A minibinder for an Enterococcus ESAT-6-like protein

The surface covered by the binder was a long, mostly helical face of an ESAT-6-like protein from Enterococcus. Leucines, isoleucines and aromatic residues formed a hydrophobic strip along it, with glutamines and glutamates nearby, and the target's N-terminal loop added positively charged side chains at one end.

Target sequence: MKIRLEYSGLESLTKQLNAQLDVFQQCIAELNRLIHSVPDSWAGRAAETYVNQFDELQPAFEQTECIIEQLELQVKHTMAAMKEKDESLAKKLDF

Starting minibinder, 87 residues: SGEVARKIYRILRPALDGLFSLAEEVAKEAGDEELLREIRREYRRYMRALRRAGRSGDFREIFRVTAEGAVYALFALERVVQEEEEQ

Folding the sequences together gives this model.
Amino acid sequence: MKIRLEYSGLESLTKQLNAQLDVFQQCIAELNRLIHSVPDSWAGRAAETYVNQFDELQPAFEQTECIIEQLELQVKHTMAAMKEKDESLAKKLDF
Amino acid sequence: SGEVARKIYRILRPALDGLFSLAEEVAKEAGDEELLREIRREYRRYMRALRRAGRSGDFREIFRVTAEGAVYALFALERVVQEEEEQ
């Protein structure tokens, strides 16, 4: 049985999406530091492979970040629509 | 190179876990039991693939599984939000 998400649930979702974007960005930044800190004397060919593969996957990471942002905008749009509907009903009841 | 793969796994695991936990939470709040079962099944599939890639030292696979799993979890969230807009 499905139940409708409440405004407060959507508000919590926007906050959590922002938190997850931060986590994702921090993970990618830490990965970038790890990959570029591998010394040349350490299995050198493996180090170049990691850097190349990381660079090839940057568009996928950027796409993921974009999707998080787009979903946050979608949630905010839903919240705004709910608020406008409630305000419209309140004005009708004043008459 | 096994060490680096394990470090990459440990760095990326929280990103995937966080997005799946959020998707599960929202599906539960919406009462969408079918979606919740799907999300849990997909989480297990992605986590098994991630663990295998980490053990094998397959860095491209670690990156691919993480990105695809994150996108899946986000699309699952989008499905719930779109259902709210259709009312």

The binder met this face mainly through its first and third helices and its C-terminal tail. All structures and binding outcomes here were computed, and none was checked by experiment. At each step a script made one mutation in the parent, meaning the best design up to that point, and the variant was compared with that parent.

Step 1. L77Y, in the binder's third helix, was predicted to diminish binding sharply. Binder Leu77 had rested against target Leu71, a pairing of similar aliphatic side chains. With tyrosine there, the binder could not be placed reliably on the target, so no new contacts could be read. The larger ring and its polar hydroxyl may have fitted poorly in a space suited to leucine. The starting design remained the parent.

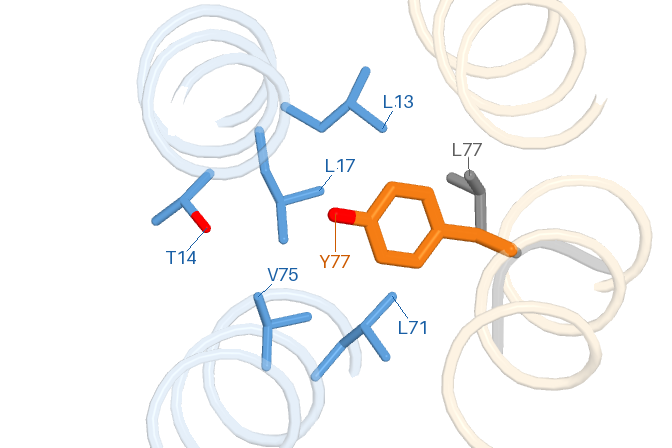
L77Y, with the old side chain in gray, the new one in orange, and target residues including Leu13, Leu17, Leu71 and Val75 in blue. Only one of the repeated predictions is pictured each time, with dashes for its possible hydrogen bonds; the text goes by what most predictions agree on, which may be fewer bonds.

Step 2. With I11R, in the first helix, predicted affinity decreased. Binder Ile11 had touched target Cys27, Glu30, Leu31 and Leu34, a largely nonpolar patch. Arginine could in principle pair with the glutamate, but the modelled complex was too uncertain to show any such pairing. Losing a compact hydrophobic side chain was the likelier effect, and the mutation was dropped.

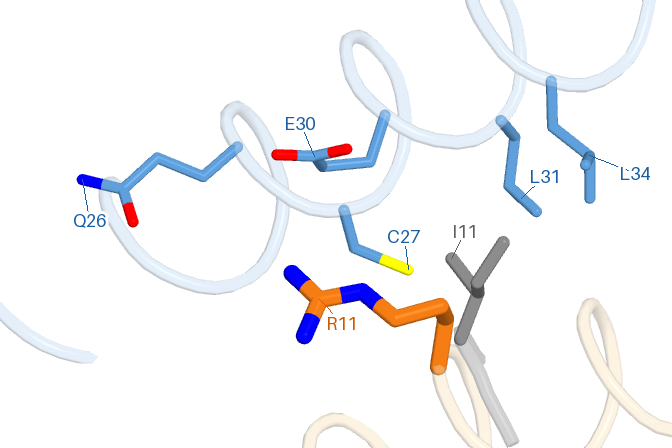
I11R beside target Gln26, Cys27, Glu30, Leu31 and Leu34.

Step 3. E85A, in the tail, left predicted binding about the same. Binder Glu85 had lain against target Thr78 and hydrogen-bonded to it, whereas alanine only grazed that residue. A hydrogen bond from a loop often adds little, because water can satisfy both partners, and that may have applied here. The parent was unchanged.

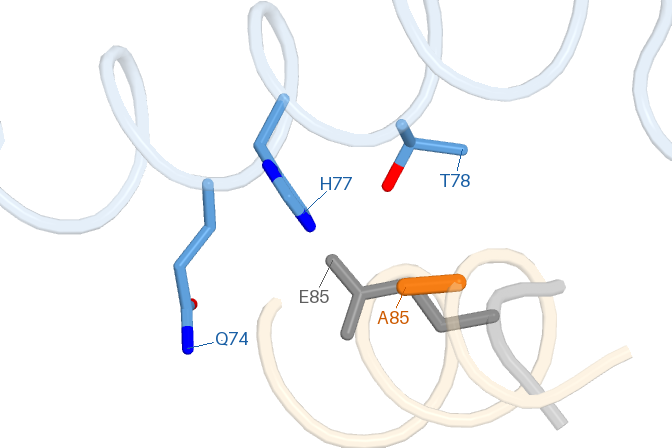
E85A near target Gln74, His77 and Thr78.

Step 4. The L74W variant was expected to be a much weaker binder. In the third helix, binder Leu74 had nestled against target Ile67 and Ile68, part of the hydrophobic strip. No trustworthy arrangement of the two proteins emerged with tryptophan. Its broad, rigid ring is also hydrophobic, which suggested that size and shape were the difficulty. Leucine stayed.

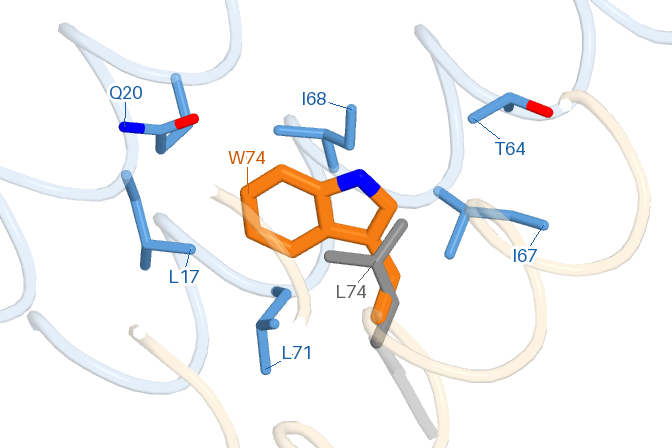
L74W among target residues including Thr64, Ile67, Ile68 and Leu71.

Step 5. L22F, in the first helix, brought a large decrease in predicted affinity and was discarded. Binder Leu22 had fitted against target Leu13, Gln16 and Leu17, but the variant's position on the target was uncertain. Phenylalanine preserved the nonpolar character, so its flat ring probably failed to match a surface that accommodated branched leucine.

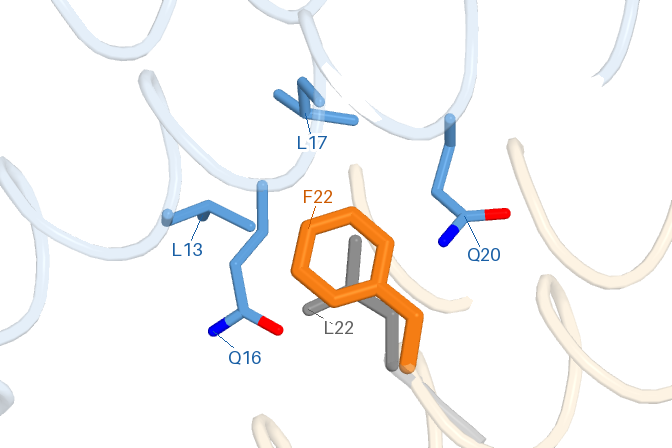
L22F, laid onto the parent's pose, with target Leu13, Gln16, Leu17 and Gln20.

Step 6. The I11K variant was predicted to bind worse. Like arginine, lysine gave no dependable complex in which to look for replacements for binder Ile11's contacts with target Cys27, Glu30, Leu31 and Leu34. Together the two results suggested that nonpolar packing mattered more at this position than a positive charge near Glu30. Isoleucine was retained.

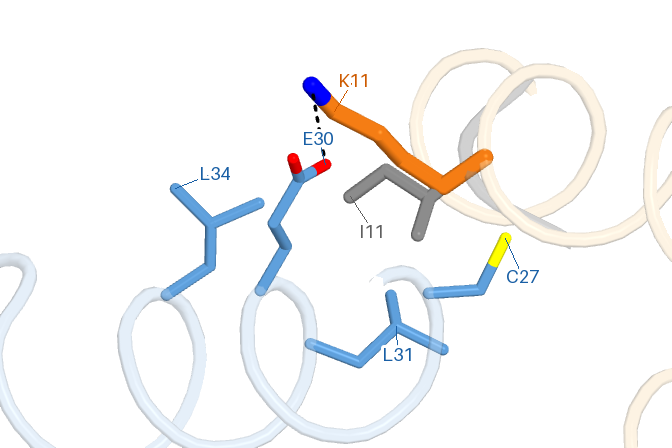
I11K facing target Cys27, Glu30, Leu31 and Leu34.

Step 7. L22S was predicted to diminish binding and was not kept. Serine is short and polar, and probably could not cover target Leu13, Gln16 and Leu17 as leucine had, although the model was too unsure to confirm this. With both a smaller and a larger residue disfavored, binder position 22 appeared to need a medium-sized hydrophobic side chain.

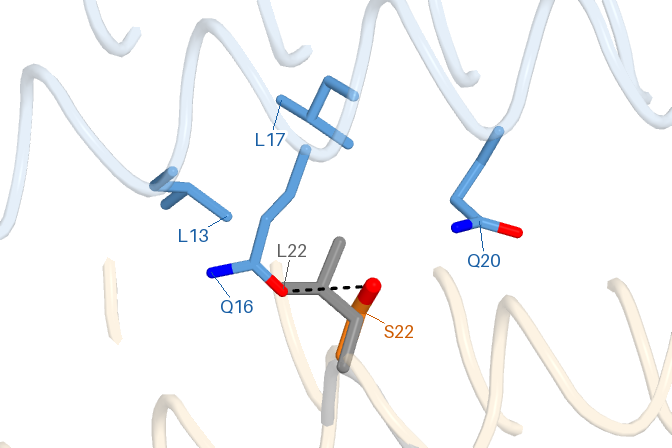
L22S alongside target Leu13, Gln16, Leu17 and Gln20.

Step 8. Predicted affinity decreased steeply with G18H, in the first helix. Binder Gly18 had made only glancing contact with target Gln20, and the histidine variant had no well-defined binding mode. A glycine with little contact can look like an empty site, yet its lack of a side chain may be what lets two helices lie close together. The parent kept its glycine.

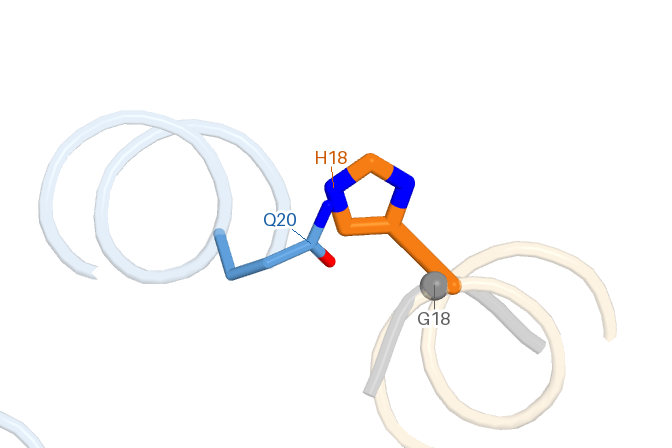
G18H, superimposed on the parent's pose, next to target Gln20.

Step 9. R60L, in the third helix, was expected to make a weaker binder. Binder Arg60 had formed a salt bridge with target Glu56 and a backbone hydrogen bond with target Gln53. Leucine made neither and instead leaned on target Gln53 and Leu57, while binder Phe63 lost its contact with Gln53. The new packing apparently did not repay the lost polar interactions, and arginine stayed.

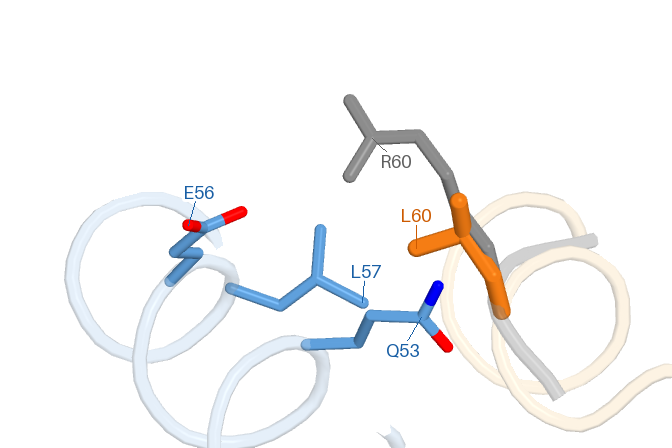
R60L with target Gln53, Glu56 and Leu57.

Step 10. The V81S variant was predicted to bind far worse and was set aside. Near the end of the third helix, binder Val81 had sat against target Leu71, Gln74 and Val75. The serine variant could not be positioned with confidence. Putting a small hydroxyl-bearing residue there plausibly removed hydrophobic contact that held down this end of the helix.

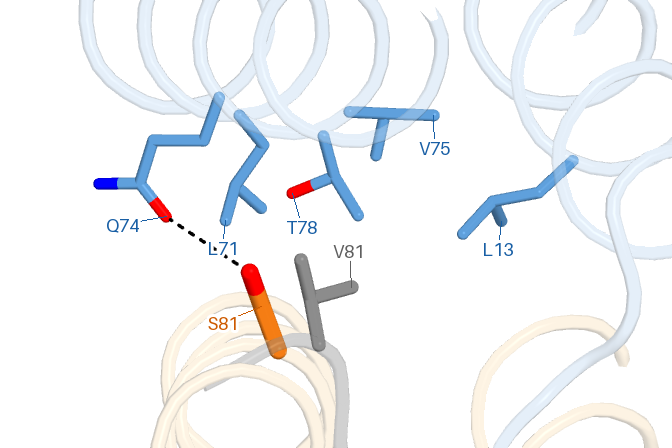
V81S near target residues including Leu71, Gln74, Val75 and Thr78.

Step 11. E84Y, in the tail, made no appreciable difference to predicted affinity. Binder Glu84 had touched target Arg4 and Leu5, with a salt bridge to the former and a hydrogen bond to the latter's backbone. Tyrosine lay against target Arg4, Thr78 and Met82 instead, and binder Val81 lost contact with target Leu71. The exchange seemed roughly even, and the parent stood.

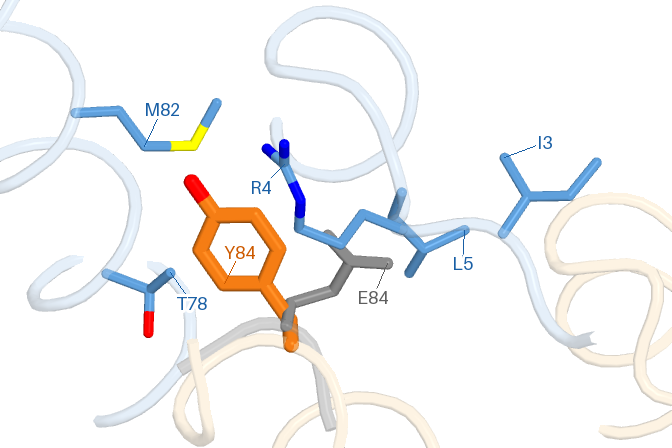
E84Y amid target Ile3, Arg4, Leu5, Thr78 and Met82.

Step 12. With L77F, predicted affinity decreased, and the mutation was rejected. The contact between binder Leu77 and target Leu71 again gave way to an unreliable complex. Phenylalanine cost less than tyrosine had, consistent with an aromatic ring fitting poorly here and a hydroxyl adding a further penalty.

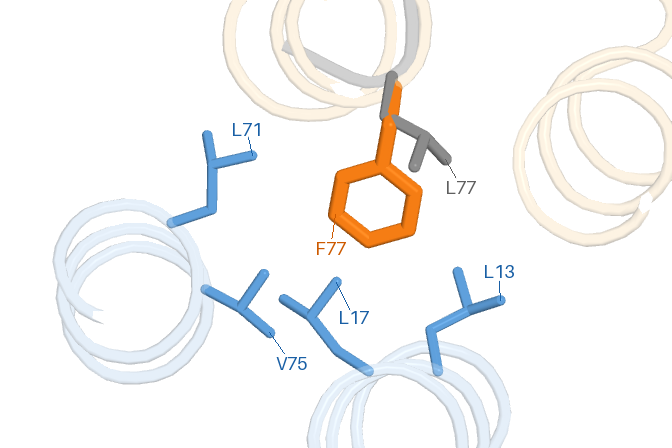
L77F beside target Leu13, Leu17, Leu71 and Val75.

Step 13. P14R, in the first helix, was predicted to boost binding. Binder Pro14 had scarcely reached target Val23, whereas arginine lay against target Cys27 and formed a salt bridge with target Glu30. Binder Ile11 lost its contact with target Leu34 but kept the rest. The charge pair probably helped, as may the removal of a proline, which tends to distort helices. Unlike at position 11, the charge arrived without displacing the isoleucine. This variant became the parent.

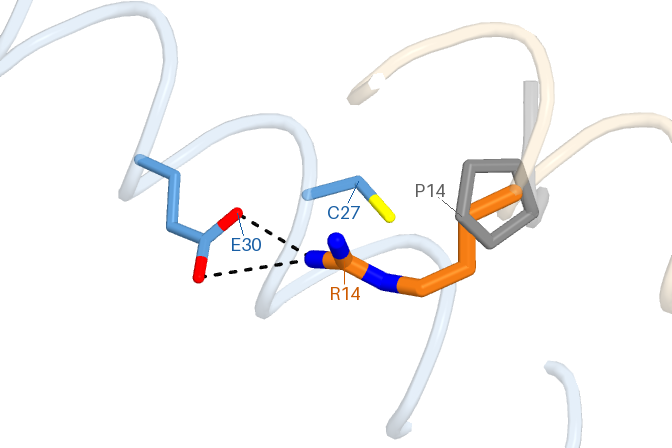
P14R opposite target Cys27 and Glu30.

Step 14. Added to the new parent, G18Q was predicted to diminish binding greatly. Where binder Gly18 had only brushed target Gln20, glutamine reached target Val23. However, binder Arg14 lost contact with target Cys27, and binder Ala15 with target Phe24. These losses suggested that the side chain pushed the neighboring part of the helix away, which would also account for G18H. Glycine was kept.

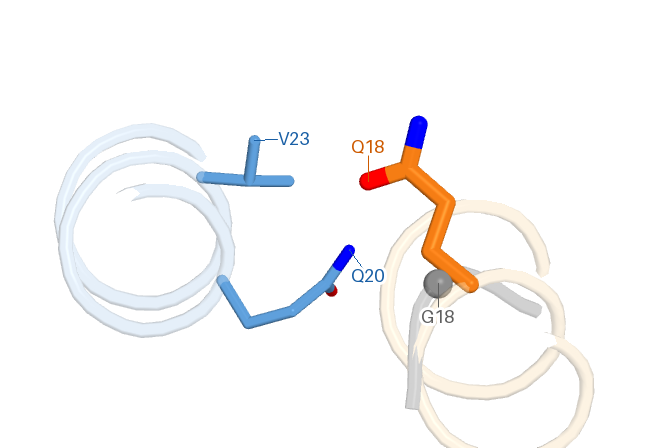
G18Q near target Gln20 and Val23.

Step 15. The E25S variant, altered in the first helix, was expected to be a weaker binder and was not carried forward. Neither glutamate nor serine made a persistent contact with the target, and the only other change was that binder Phe63 gained contact with target Phe61. The contacts did not explain this result. Serine's lower tendency to form helices was one possible cause.

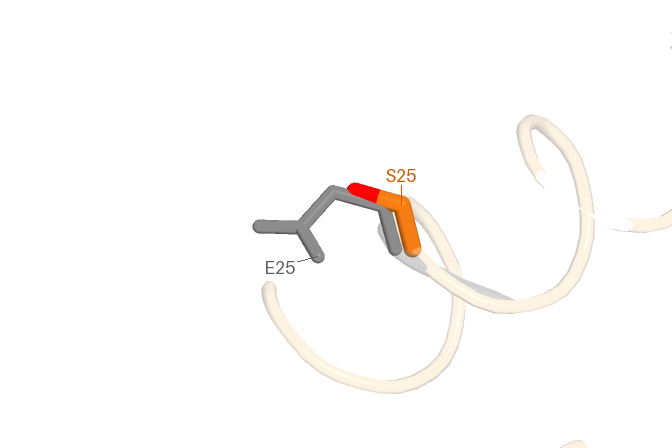
E25S on the binder, with no target residue close enough to be drawn.

Step 16. Predicted affinity increased with F59V, in the third helix. Valine touched target Tyr50, as phenylalanine had. Elsewhere, backbone hydrogen bonds appeared between binder Ser1 and target Tyr50 and between binder Glu84 and target Arg4, while binder Phe63 met target Phe61. The smaller side chain may have let the binder settle more closely, though step 15 showed that the Phe61 contact was no guarantee of improvement. The parent now carried P14R/F59V.

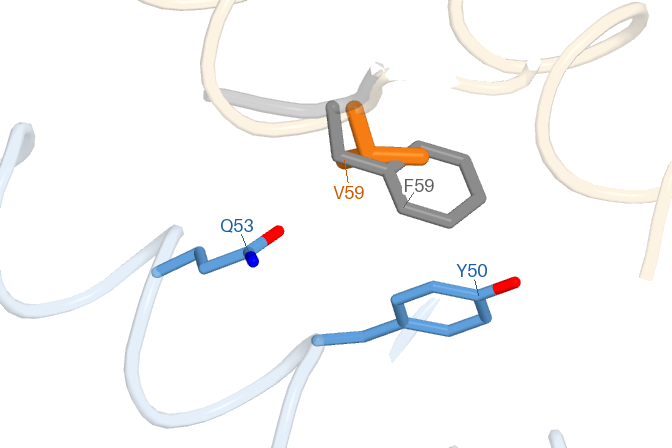
F59V next to target Tyr50 and Gln53.

Step 17. The L19S variant was predicted to bind much worse. In the first helix, binder Leu19 had pressed against target Gln20, and serine hydrogen-bonded to it instead. Binder Ala15 gained a backbone hydrogen bond to the same glutamine, and binder Leu12 and Ala70 reached target Phe61 and Phe24, respectively. Binder Glu84 lost its backbone bond to target Arg4. The added contacts did not account for the outcome; perhaps the surface buried by leucine was worth more. The parent was retained.

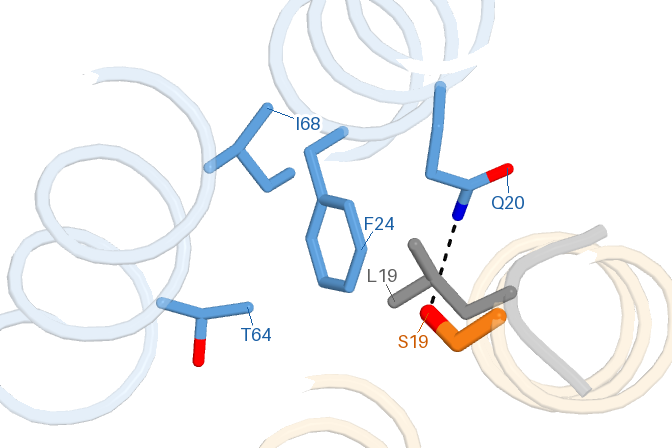
L19S with target Gln20, Phe24, Thr64 and Ile68.

Step 18. I8L, in the first helix, caused a large decrease in predicted affinity and was dropped. Binder Ile8 had touched target Leu31, and leucine extended that contact to Leu34 and Ile35. At the far end of the interface, binder Glu29 lost contact with target Leu5, and binder Glu84 lost its backbone hydrogen bond to target Arg4. The different branching may have shifted the whole binder, since the local contacts alone gave no reason for the decline.

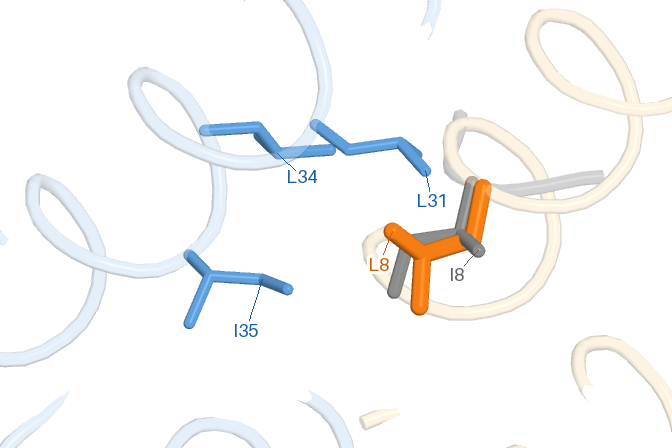
I8L facing target Leu31, Leu34 and Ile35.

Step 19. The F63M variant was expected to be a stronger binder and became the parent. From the third helix, methionine touched the same target residues as phenylalanine: Leu31, Gln53, Phe54, Leu57 and Phe61. Binder Ala67 also reached Phe61, and target Arg4 gained a salt bridge with binder Asp32 and a backbone hydrogen bond with binder Arg79. In exchange, Asp32 left target Lys2, and binder Ala30 lost its backbone bond to target Ile3 and its contact with target Leu5. Flexible methionine may have conformed better to the pocket, although the rearranged loop contacts could also have contributed.

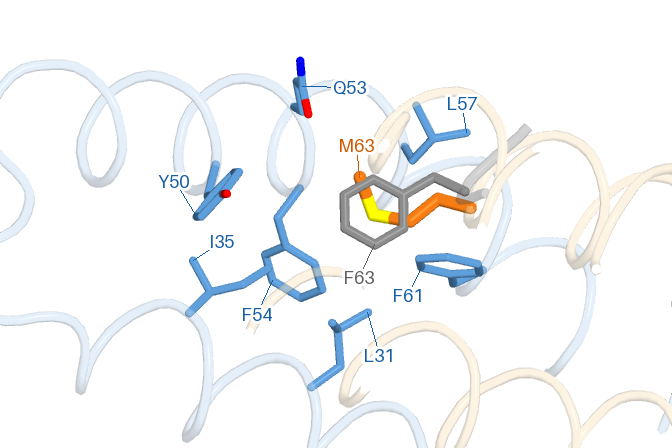
F63M among target residues including Leu31, Gln53, Phe54, Leu57 and Phe61.

The best design overall was P14R/F59V/F63M. It was predicted to bind far better than the starting design, and its interface was modelled with confidence.

Final sequence: SGEVARKIYRILRRALDGLFSLAEEVAKEAGDEELLREIRREYRRYMRALRRAGRSGDVREIMRVTAEGAVYALFALERVVQEEEEQ

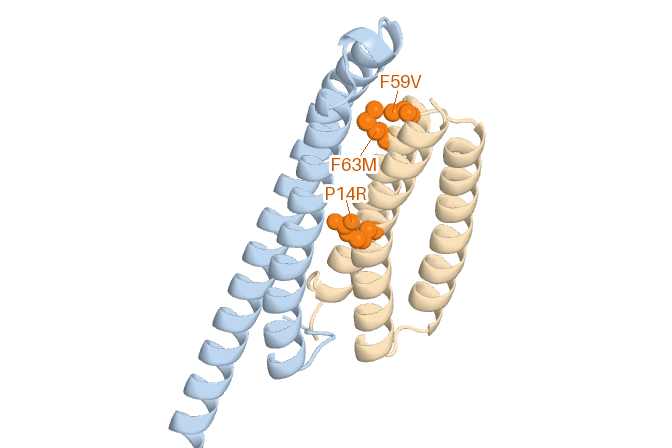
The whole final complex, with the target in pale blue, the binder in pale orange and the P14R/F59V/F63M side chains as orange spheres.

Taken together, the predictions favored a binder that matched the target's hydrophobic strip with aliphatic side chains of closely fitting shape. On the binder's first helix these were Ile8 and Ile11 around target Leu31, Leu19 against target Gln20, and Leu22 against target Leu13 and Leu17. On the third helix, Leu74, Leu77 and Val81 covered the target from Ile67 to Val75. Valine at binder position 59, beside target Tyr50, and methionine at 63, in the pocket containing target Phe54 and Phe61, were each preferred to phenylalanine. Arginine was favored at binder positions 14 and 60, where it paired with target Glu30 and Glu56, while tail positions 84 and 85 tolerated the mutations tried.

The predictions disfavored aromatic rings at binder positions 22, 74 and 77, positive charge at 11, serine at 19, 22, 25 and 81, and even leucine in place of isoleucine at 8. At position 18 they strongly favored glycine over histidine or glutamine, which suggested leaving that space open for the target's helix.